Biochemist: The target is a bacterial plasmid stabilization protein.

Target sequence: MLKIVRPDSYIKRELKFFKKHSELIDQYSKALKLLSINPHHRSLRLHAIKTKQCHSISINMQYRVLLTLRLMNDGKIVLIDIGNHDVYLN

Starting nanobody sequence: QWQLVESGGGLVQAGGSLRLSCTASGRTISNNGMGWYRQTAGNEREWVAYITSDGLAFYADSVKGRFTISRDNAKNTVYLQMNSLKPEDTAVYYCAAGKRINGIGVSEADYESWGQGTPVTVSS

In silico complex, binder last:
């Protein structure tokens, strides 16, 4: 299983996001578990964000909620940001 | 280290209510998030609810609208009020203390201490 690392900067964004989107928390929990097992699982829809040298996954298909992450060479996944479609615009 | 003791479990008919309590000792809960999980035999633990140190609550979809998590920092206690109980709510319920002051506790890795569990049986 891959180790998911949540830095303090991400944890602040995570809490802020789920204050506004508490209905998505169950899907998020399931997505993190699947990510630790297989980040290439089809339901995660892993996408490279070329300009930022990181990746994103979908939490929910209906609302396009995205989680951005960096795949590390040592079997770690570092979570960077969470948000809706706007994550790609910057 | 934390000691967490759950209480309030038991046998109840469908549609009934129970209030679970989780009292901590050894450390104060005032700076930590607290969570409830449940487990049926042969299955992984299932996240139920989480409350932040400042009282913001989150719920799994399966219990939303029926369960309420709350905290009383003065009594060092977290509660889970369970209303409109269903047979599928039958499980051993575990209280857990979070590692961090901030964040949401949706992963078992977010917790540093677990109670022994209190069984809840909901008969049809």
């Amino acid at each position: 299983m891959l180790k998911i690392v949540r830095p303090d900067s991400y944890i602040k964004r995570e809490l802020k996001f789920f204050k506004k989107h508490s209905e998505l928390i169950d899907q998020y929990s399931k997505a993190l578990k699947l990510l630790s097992i297989n980040p290439h699982h089809r339901s995660l829809r892993l996408h490279a964000i070329k300009t930022k040298q990181c990746h994103s996954i979908s939490i929910n298909m209906q609302y396009r909620v995205l989680l951005t992450l960096r795949l590390m060479n040592d079997g770690k996944i570092v979570l960077i940001d969470i948000g809706n479609h706007d994550v790609y615009l910057n | 280290q934390w000691q967490l003791v759950e209480s309030g479990g038991g046998l109840v008919q469908a549609g009934g209510s129970l209030r679970l309590s989780c009292t901590a000792s050894g450390r104060t809960i005032s700076n930590n998030g607290m969570g409830w999980y449940r487990q049926t035999a042969g299955n992984e633990r299932e996240w139920v609810a989480y409350i932040t140190s400042d009282g913001l609550a989150f719920y799994a979809d399966s219990v939303k609208g029926r369960f309420t998590i709350s905290r009383d920092n003065a009594k060092n206690t977290v509660y889970l009020q369970m209303n409109s109980l269903k047979p599928e709510d039958t499980a051993v319920y575990y209280c857990a203390a979070g590692k961090r002051i901030n964040g949401i506790g949706v992963s078992e890795a977010d917790y540093e201490s677990w109670g022994q569990g209190t069984p809840v049986t909901v008969s049809s």

Structural biologist: All structures and effects of substitutions here are inferred from computed predictions, not measured.

Biochemist: Numbering sequentially along each chain, the first candidate carries p.Arg100Glu and p.Ile104Asp in the binder's CDR3 loop. Arg100 forms a salt bridge with target Asp8 and touches Ile11. Ile104 meets target Glu14, Phe18, Ile25 and Tyr28, with a backbone hydrogen bond to Arg6. Is predicted binding worse or better?

Structural biologist: Far worse, with no reliable binding pose. Glu100 probably repels target Asp8, while Asp104 puts charge against a largely hydrophobic patch.

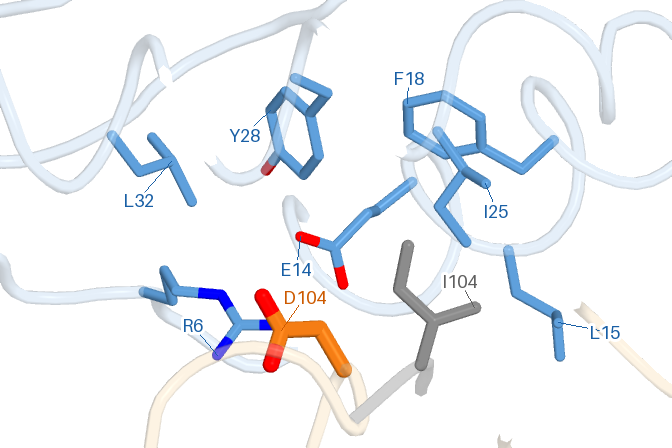
The p.Ile104Asp substitution is overlaid on the earlier pose, with the old side chain gray, the new one orange, and target residues including Phe18 and Ile25 blue. Only one of the repeated predictions is pictured each time, with dashes for its possible hydrogen bonds; the text counts only contacts that most of the models share.

Biochemist: What do you anticipate from p.Ile104Val with p.Val106Glu? Binder Val106 lies against target Ile25, Tyr28 and Ser29, with a backbone hydrogen bond to that serine.

Structural biologist: A steep predicted decline. The binder's placement becomes uncertain, perhaps because one hydrophobic contact shrinks while another turns charged.

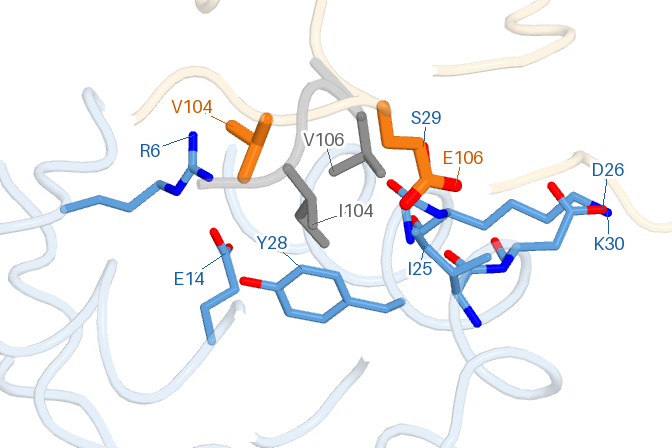
Here p.Ile104Val and p.Val106Glu are overlaid near target Ile25, Tyr28 and Ser29.

Biochemist: Up, down or flat after p.Arg100Ala, which removes the side chain reaching target Asp8 and Ile11?

Structural biologist: Down, in the prediction, and the pose is unclear. The arginine's contacts appear useful in the starting design.

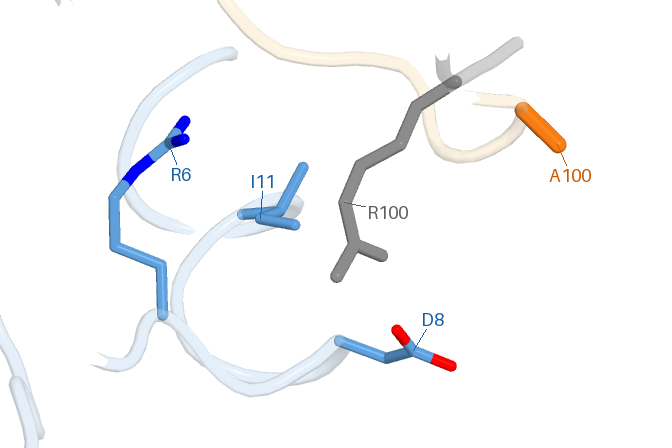
The p.Arg100Ala site appears with target Arg6, Asp8 and Ile11.

Biochemist: In CDR3, Asp110 forms a salt bridge with target Arg6. Would p.Asp110Leu make a stronger or weaker candidate?

Structural biologist: Weaker, as modelled. No dependable contacts emerge, but leucine cannot pair with a positive charge, which may explain the loss.

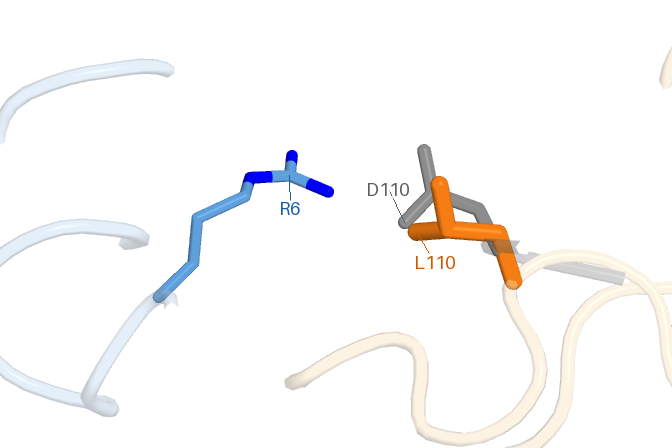
An overlay shows p.Asp110Leu beside target Arg6.

Biochemist: In CDR2, Phe58 rests on target Leu15, Phe18, Ser22 and Ile25. Is binding worse or better with p.Phe58Ile?

Structural biologist: Predicted to be worse, without a settled pose. Isoleucine is hydrophobic too, but probably cannot cover this helical surface as the ring does.

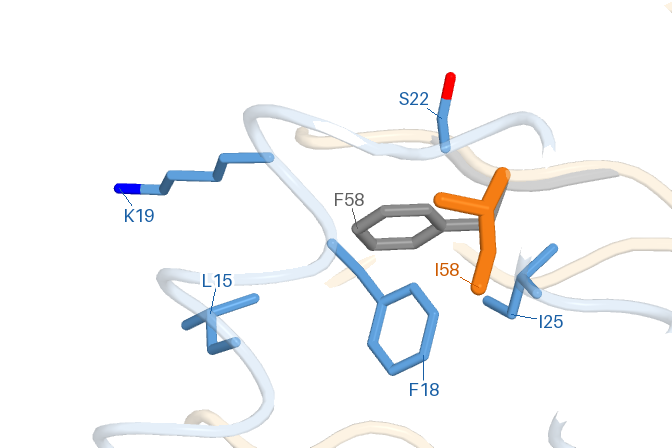
Here p.Phe58Ile is overlaid near target Leu15, Phe18 and Ile25.

Biochemist: Thr52, also in CDR2, only grazes target Leu15. What would you expect from p.Thr52Trp?

Structural biologist: A decline in computed binding. The arrangement is uncertain, though tryptophan may simply be too large here.

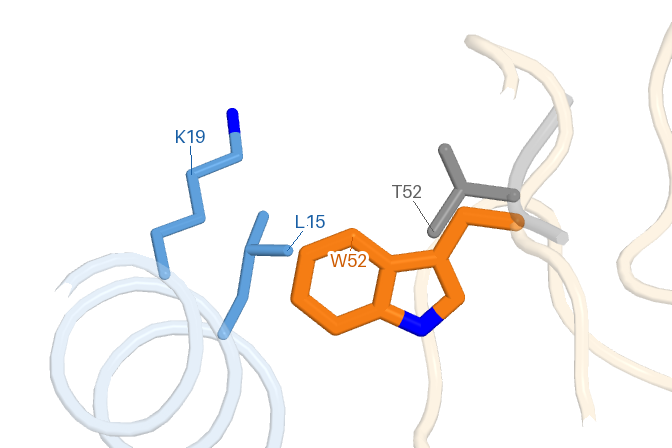
The p.Thr52Trp site appears with target Leu15 and Lys19.

Biochemist: Up, down or flat after p.Ile104Arg with p.Val106Gly, where both original residues contact target Ile25 and Tyr28?

Structural biologist: Sharply down, by prediction, with no trustworthy pose. Arginine brings charge to a nonpolar patch, and glycine removes packing and loosens the loop; either could be responsible.

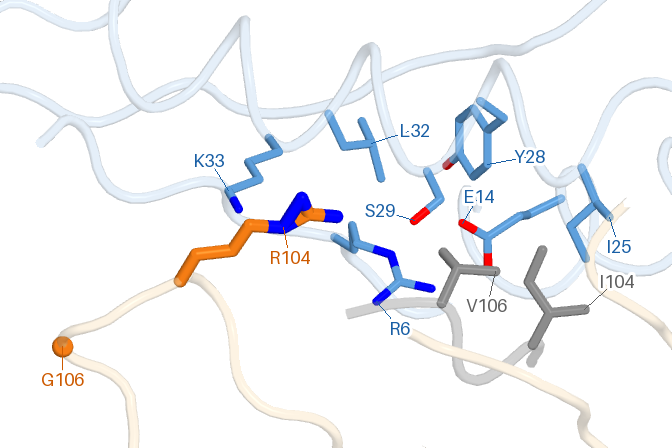
An overlay shows p.Ile104Arg and p.Val106Gly near target Ile25 and Tyr28.

Biochemist: Is p.Phe58Trp with p.Tyr59Ile stronger or weaker? Beside Phe58's broad contact, binder Tyr59 just brushes target Ile25.

Structural biologist: Weaker, the prediction suggests, and the contacts are unresolved. The larger ring may fit poorly, or Tyr59 may help support CDR2.

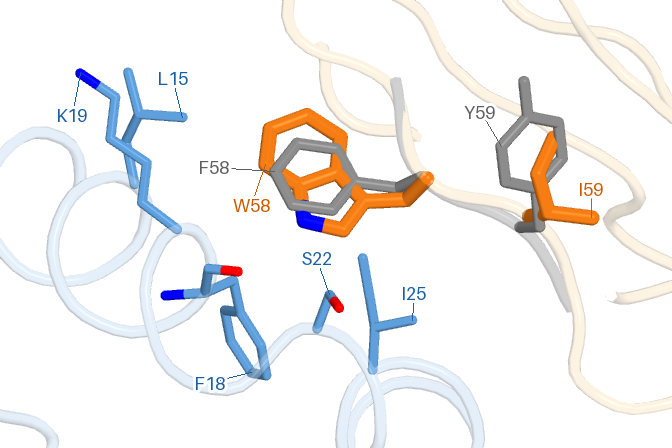
Here p.Phe58Trp and p.Tyr59Ile are overlaid near target Phe18 and Ile25.

Biochemist: Is binding worse or better with p.Ile104Val alone, trimming the side chain against target Phe18 and Ile25?

Structural biologist: Worse, as computed, with no clear pose. Even one carbon seems to matter for packing. The fall is smaller than when p.Val106Glu accompanies it, suggesting that the glutamate does additional harm.

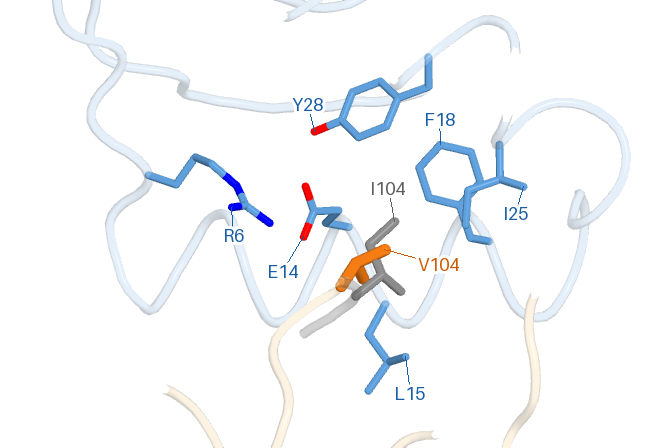
An overlay shows p.Ile104Val among target Glu14, Phe18 and Ile25.

Biochemist: Asn102 in CDR3 makes only glancing contact with target Ile11. What do you anticipate from p.Asn102Ile?

Structural biologist: A large predicted decline, leaving the placement uncertain. So slight a contact doesn't explain that; perhaps the loop cannot accommodate a side chain branched close to its backbone.

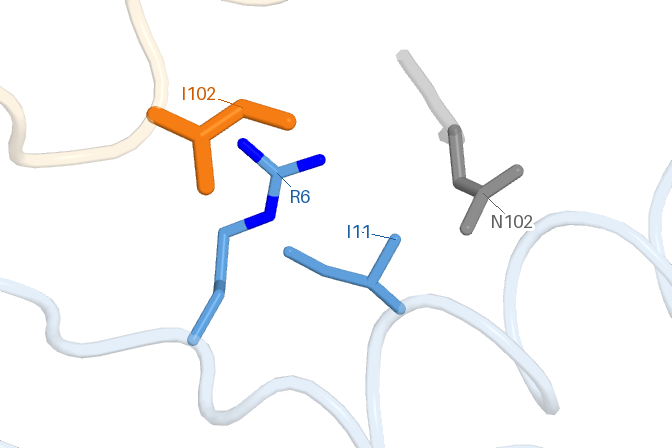
Here p.Asn102Ile is overlaid near target Arg6 and Ile11.

Biochemist: Up, down or flat after p.Asn102Ala, at that same spot by target Ile11?

Structural biologist: Up, in the prediction, and this becomes the working design. Ala102 lightly touches target Arg6, Ile11 and Glu14. Binder Ile101 replaces Arg100 against target Asp8 and Ile11, Phe58 reaches target Lys19, and framework Glu44 loses its salt bridge to target Lys33. The smaller residue may let the loop settle differently.

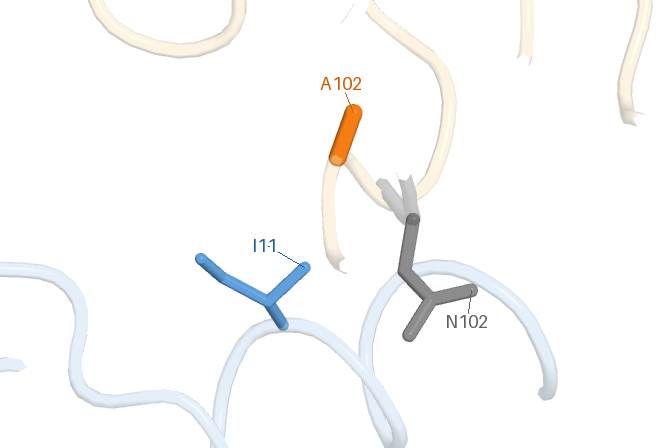
The p.Asn102Ala site appears beside target Ile11.

Biochemist: Would p.Ala102Gly with p.Ile104Leu be stronger or weaker? Ala102 has those light contacts, and Ile104 now sits against target Glu14, Leu15, Phe18 and Ile25.

Structural biologist: Much weaker, as modelled, with no reliable arrangement. Glycine may make the loop too flexible, or leucine may have an unsuitable shape.

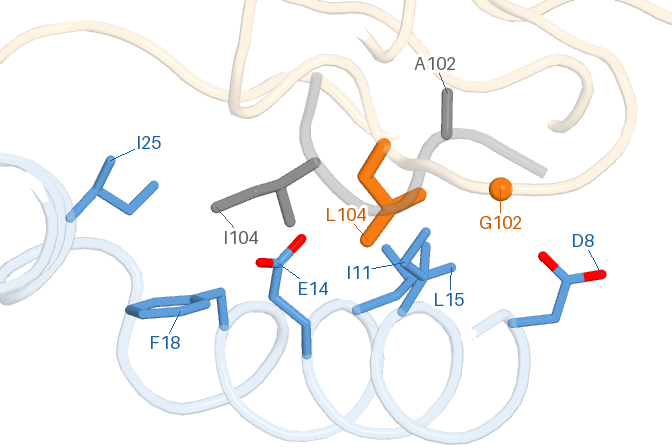
An overlay shows p.Ala102Gly and p.Ile104Leu near target Ile11, Glu14 and Phe18.

Biochemist: Is binding worse or better with p.Ala102Phe and p.Asp110Trp? Both original residues touch target Arg6, Asp110 through its salt bridge, though it also lies near the target's negative Glu14.

Structural biologist: Predicted to be far worse. The pose is unresolved, but crowding by two rings and loss of the charge pair are plausible causes.

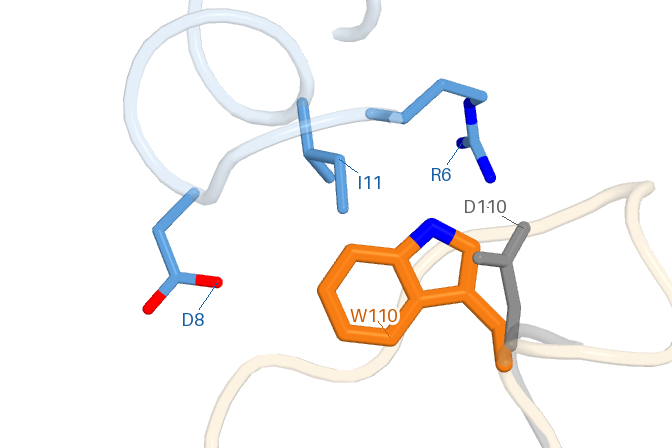
Here p.Asp110Trp is overlaid near target Arg6, Asp8 and Ile11.

Biochemist: What would you expect from p.Leu56Asp with p.Ser107Leu? Leu56 in CDR2 leans on target Lys19, and Ser107 in CDR3 skims target Arg6.

Structural biologist: A predicted improvement, so both join the working design. Asp56 keeps the contact with target Lys19 and adds a salt bridge, while Leu107 meets target Arg6 and Leu32. Binder Glu44 regains its bridge, and Ile104 gains a backbone hydrogen bond to target Glu14. Charge pairing and added packing could both contribute.

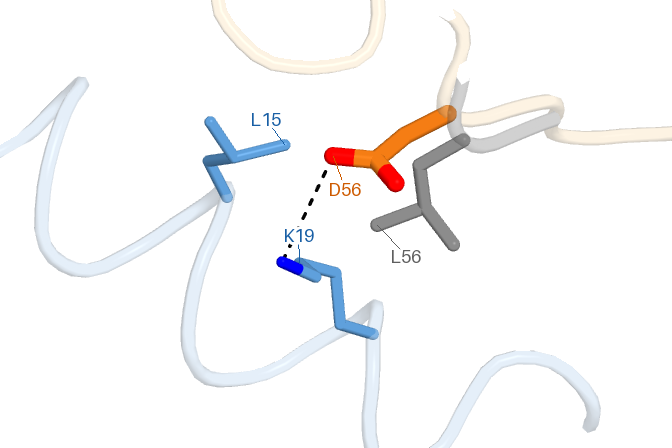
The p.Leu56Asp site appears with target Leu15 and Lys19.

Biochemist: Up, down or flat after p.Asp56Leu with p.Phe58Val? Asp56 pairs with target Lys19, and Phe58 covers target Leu15, Phe18, Lys19 and Ile25.

Structural biologist: Far down, as computed. Leu56 hardly reaches target Lys19, Val58 retains only target Ile25, and framework Lys64 loses its hydrogen bond to target Ser22's backbone. CDR2 seems to lose much of its grip.

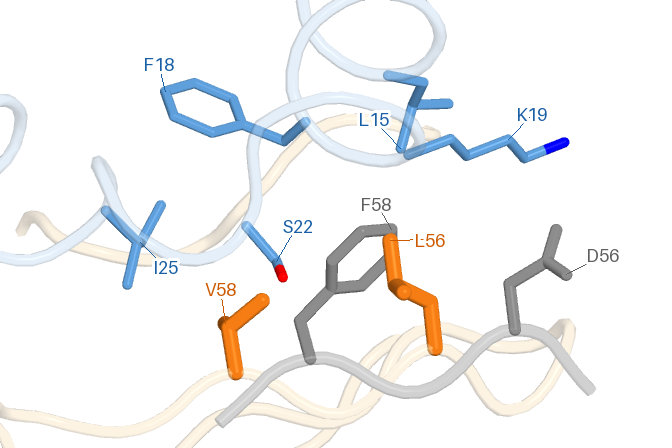
The p.Asp56Leu and p.Phe58Val sites appear with target Phe18, Lys19 and Ile25.

Biochemist: Is p.Asp56Ile with p.Ile104Phe stronger or weaker? These change the partner of target Lys19 and the residue lying among target Glu14, Leu15, Phe18 and Ile25.

Structural biologist: Much weaker, by prediction. Ile56 touches target Lys19 without a salt bridge. Phe104 lacks the target Leu15 contact, and its backbone hydrogen bond moves from target Glu14 to Arg6. The ring may displace the loop, compounding the lost charge pair.

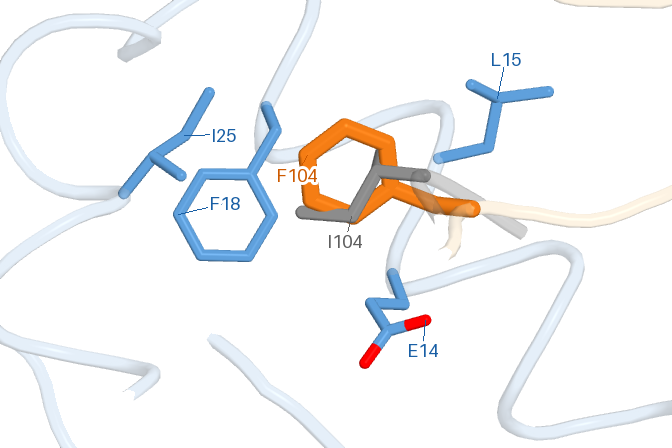
The p.Ile104Phe site appears among target Glu14, Leu15, Phe18 and Ile25.

Biochemist: Is binding worse or better with p.Tyr59Phe and p.Gly103Asn? Tyr59 grazes target Ile25, and Gly103 in CDR3 brushes target Ile11, Glu14 and Leu15.

Structural biologist: Worse, in the prediction. Phe59 keeps the light contact, Asn103 hydrogen-bonds to target Arg6, and binder Arg100 pairs with target Asp8 again. However, framework Glu44 and Asp61 lose their bonds to target Lys33 and Asp26, respectively. A shift of the binder may cost more than the new bonds repay.

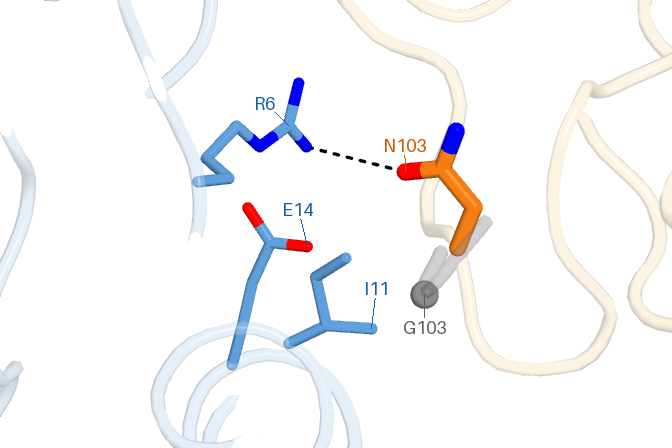
The p.Gly103Asn site appears with target Arg6, Ile11 and Glu14.

Biochemist: What do you anticipate from p.Ile101Gly with p.Val106Asn? Ile101 rests on target Asp8 and Ile11, and Val106 now on target Tyr28.

Structural biologist: An improvement in predicted binding, and both are kept. Gly101 only skims target Arg6 and Ile11, but Asn106 hydrogen-bonds to target Arg6 and Ser29 while lying against Tyr28 and Ser29. Binder Ile104 reaches target Tyr28, and Leu107 trades target Arg6 for Lys33, which loses its bridge to binder Glu44. A neutral amide plausibly suits this partly polar spot, though glycine may also help by relaxing the loop.

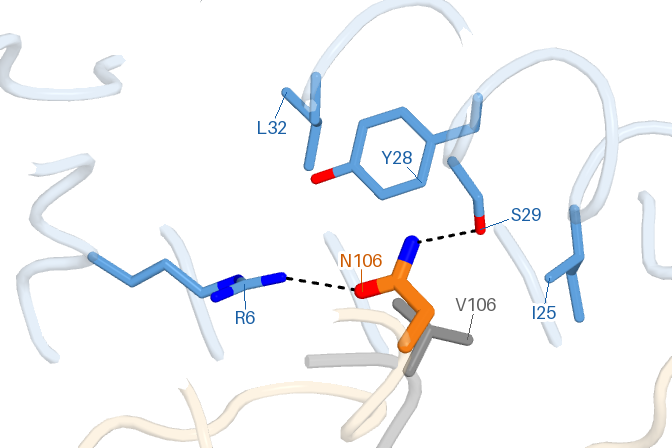
The p.Val106Asn site appears with target Arg6, Tyr28 and Ser29.

Biochemist: Which candidate ranks best overall?

Structural biologist: The one combining p.Leu56Asp, p.Ile101Gly, p.Asn102Ala, p.Val106Asn and p.Ser107Leu. It is predicted to bind far better than the starting design, with moderate confidence in its interface.

Its sequence: QWQLVESGGGLVQAGGSLRLSCTASGRTISNNGMGWYRQTAGNEREWVAYITSDGDAFYADSVKGRFTISRDNAKNTVYLQMNSLKPEDTAVYYCAAGKRGAGIGNLEADYESWGQGTPVTVSS

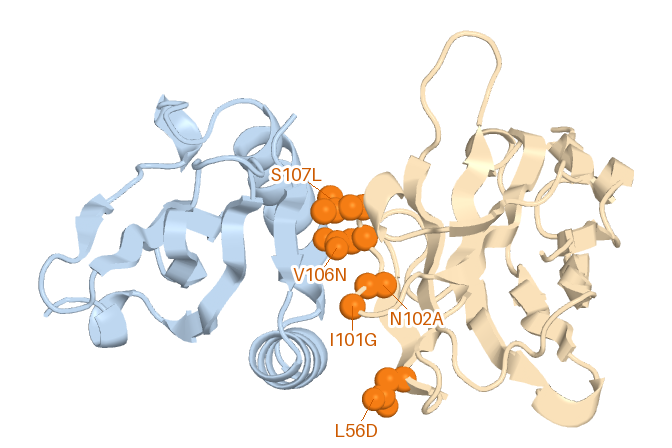
The whole final complex shows the target in pale blue and the binder in pale orange, with side chains that differ from the start as orange spheres.

Biochemist: What does this target want from a binder?

Structural biologist: The predictions favor a closely fitted hydrophobic centre, with binder Phe58 and Ile104 against target Leu15, Phe18 and Ile25. Framework Trp47 also covers target Ile25, and binder Leu107 extends the packing to target Leu32 and Lys33.

Around that centre they favor matched polar groups: binder Asp56 for target Lys19, Asp110 for target Arg6, and Asn106 for target Arg6 and Ser29. The gains at binder positions 56, 101, 106 and 107 come from paired substitutions, so their individual shares are unknown. Alanine is the preferred residue among those tried at 102.

In the binder, the predictions disfavor bulk at 52 or 102, charge at 104, glutamate at 106, and loss of the acid at 110. They also argue against swapping Phe58 or Ile104 for other hydrophobic residues, since shape there appears to matter along with hydrophobicity.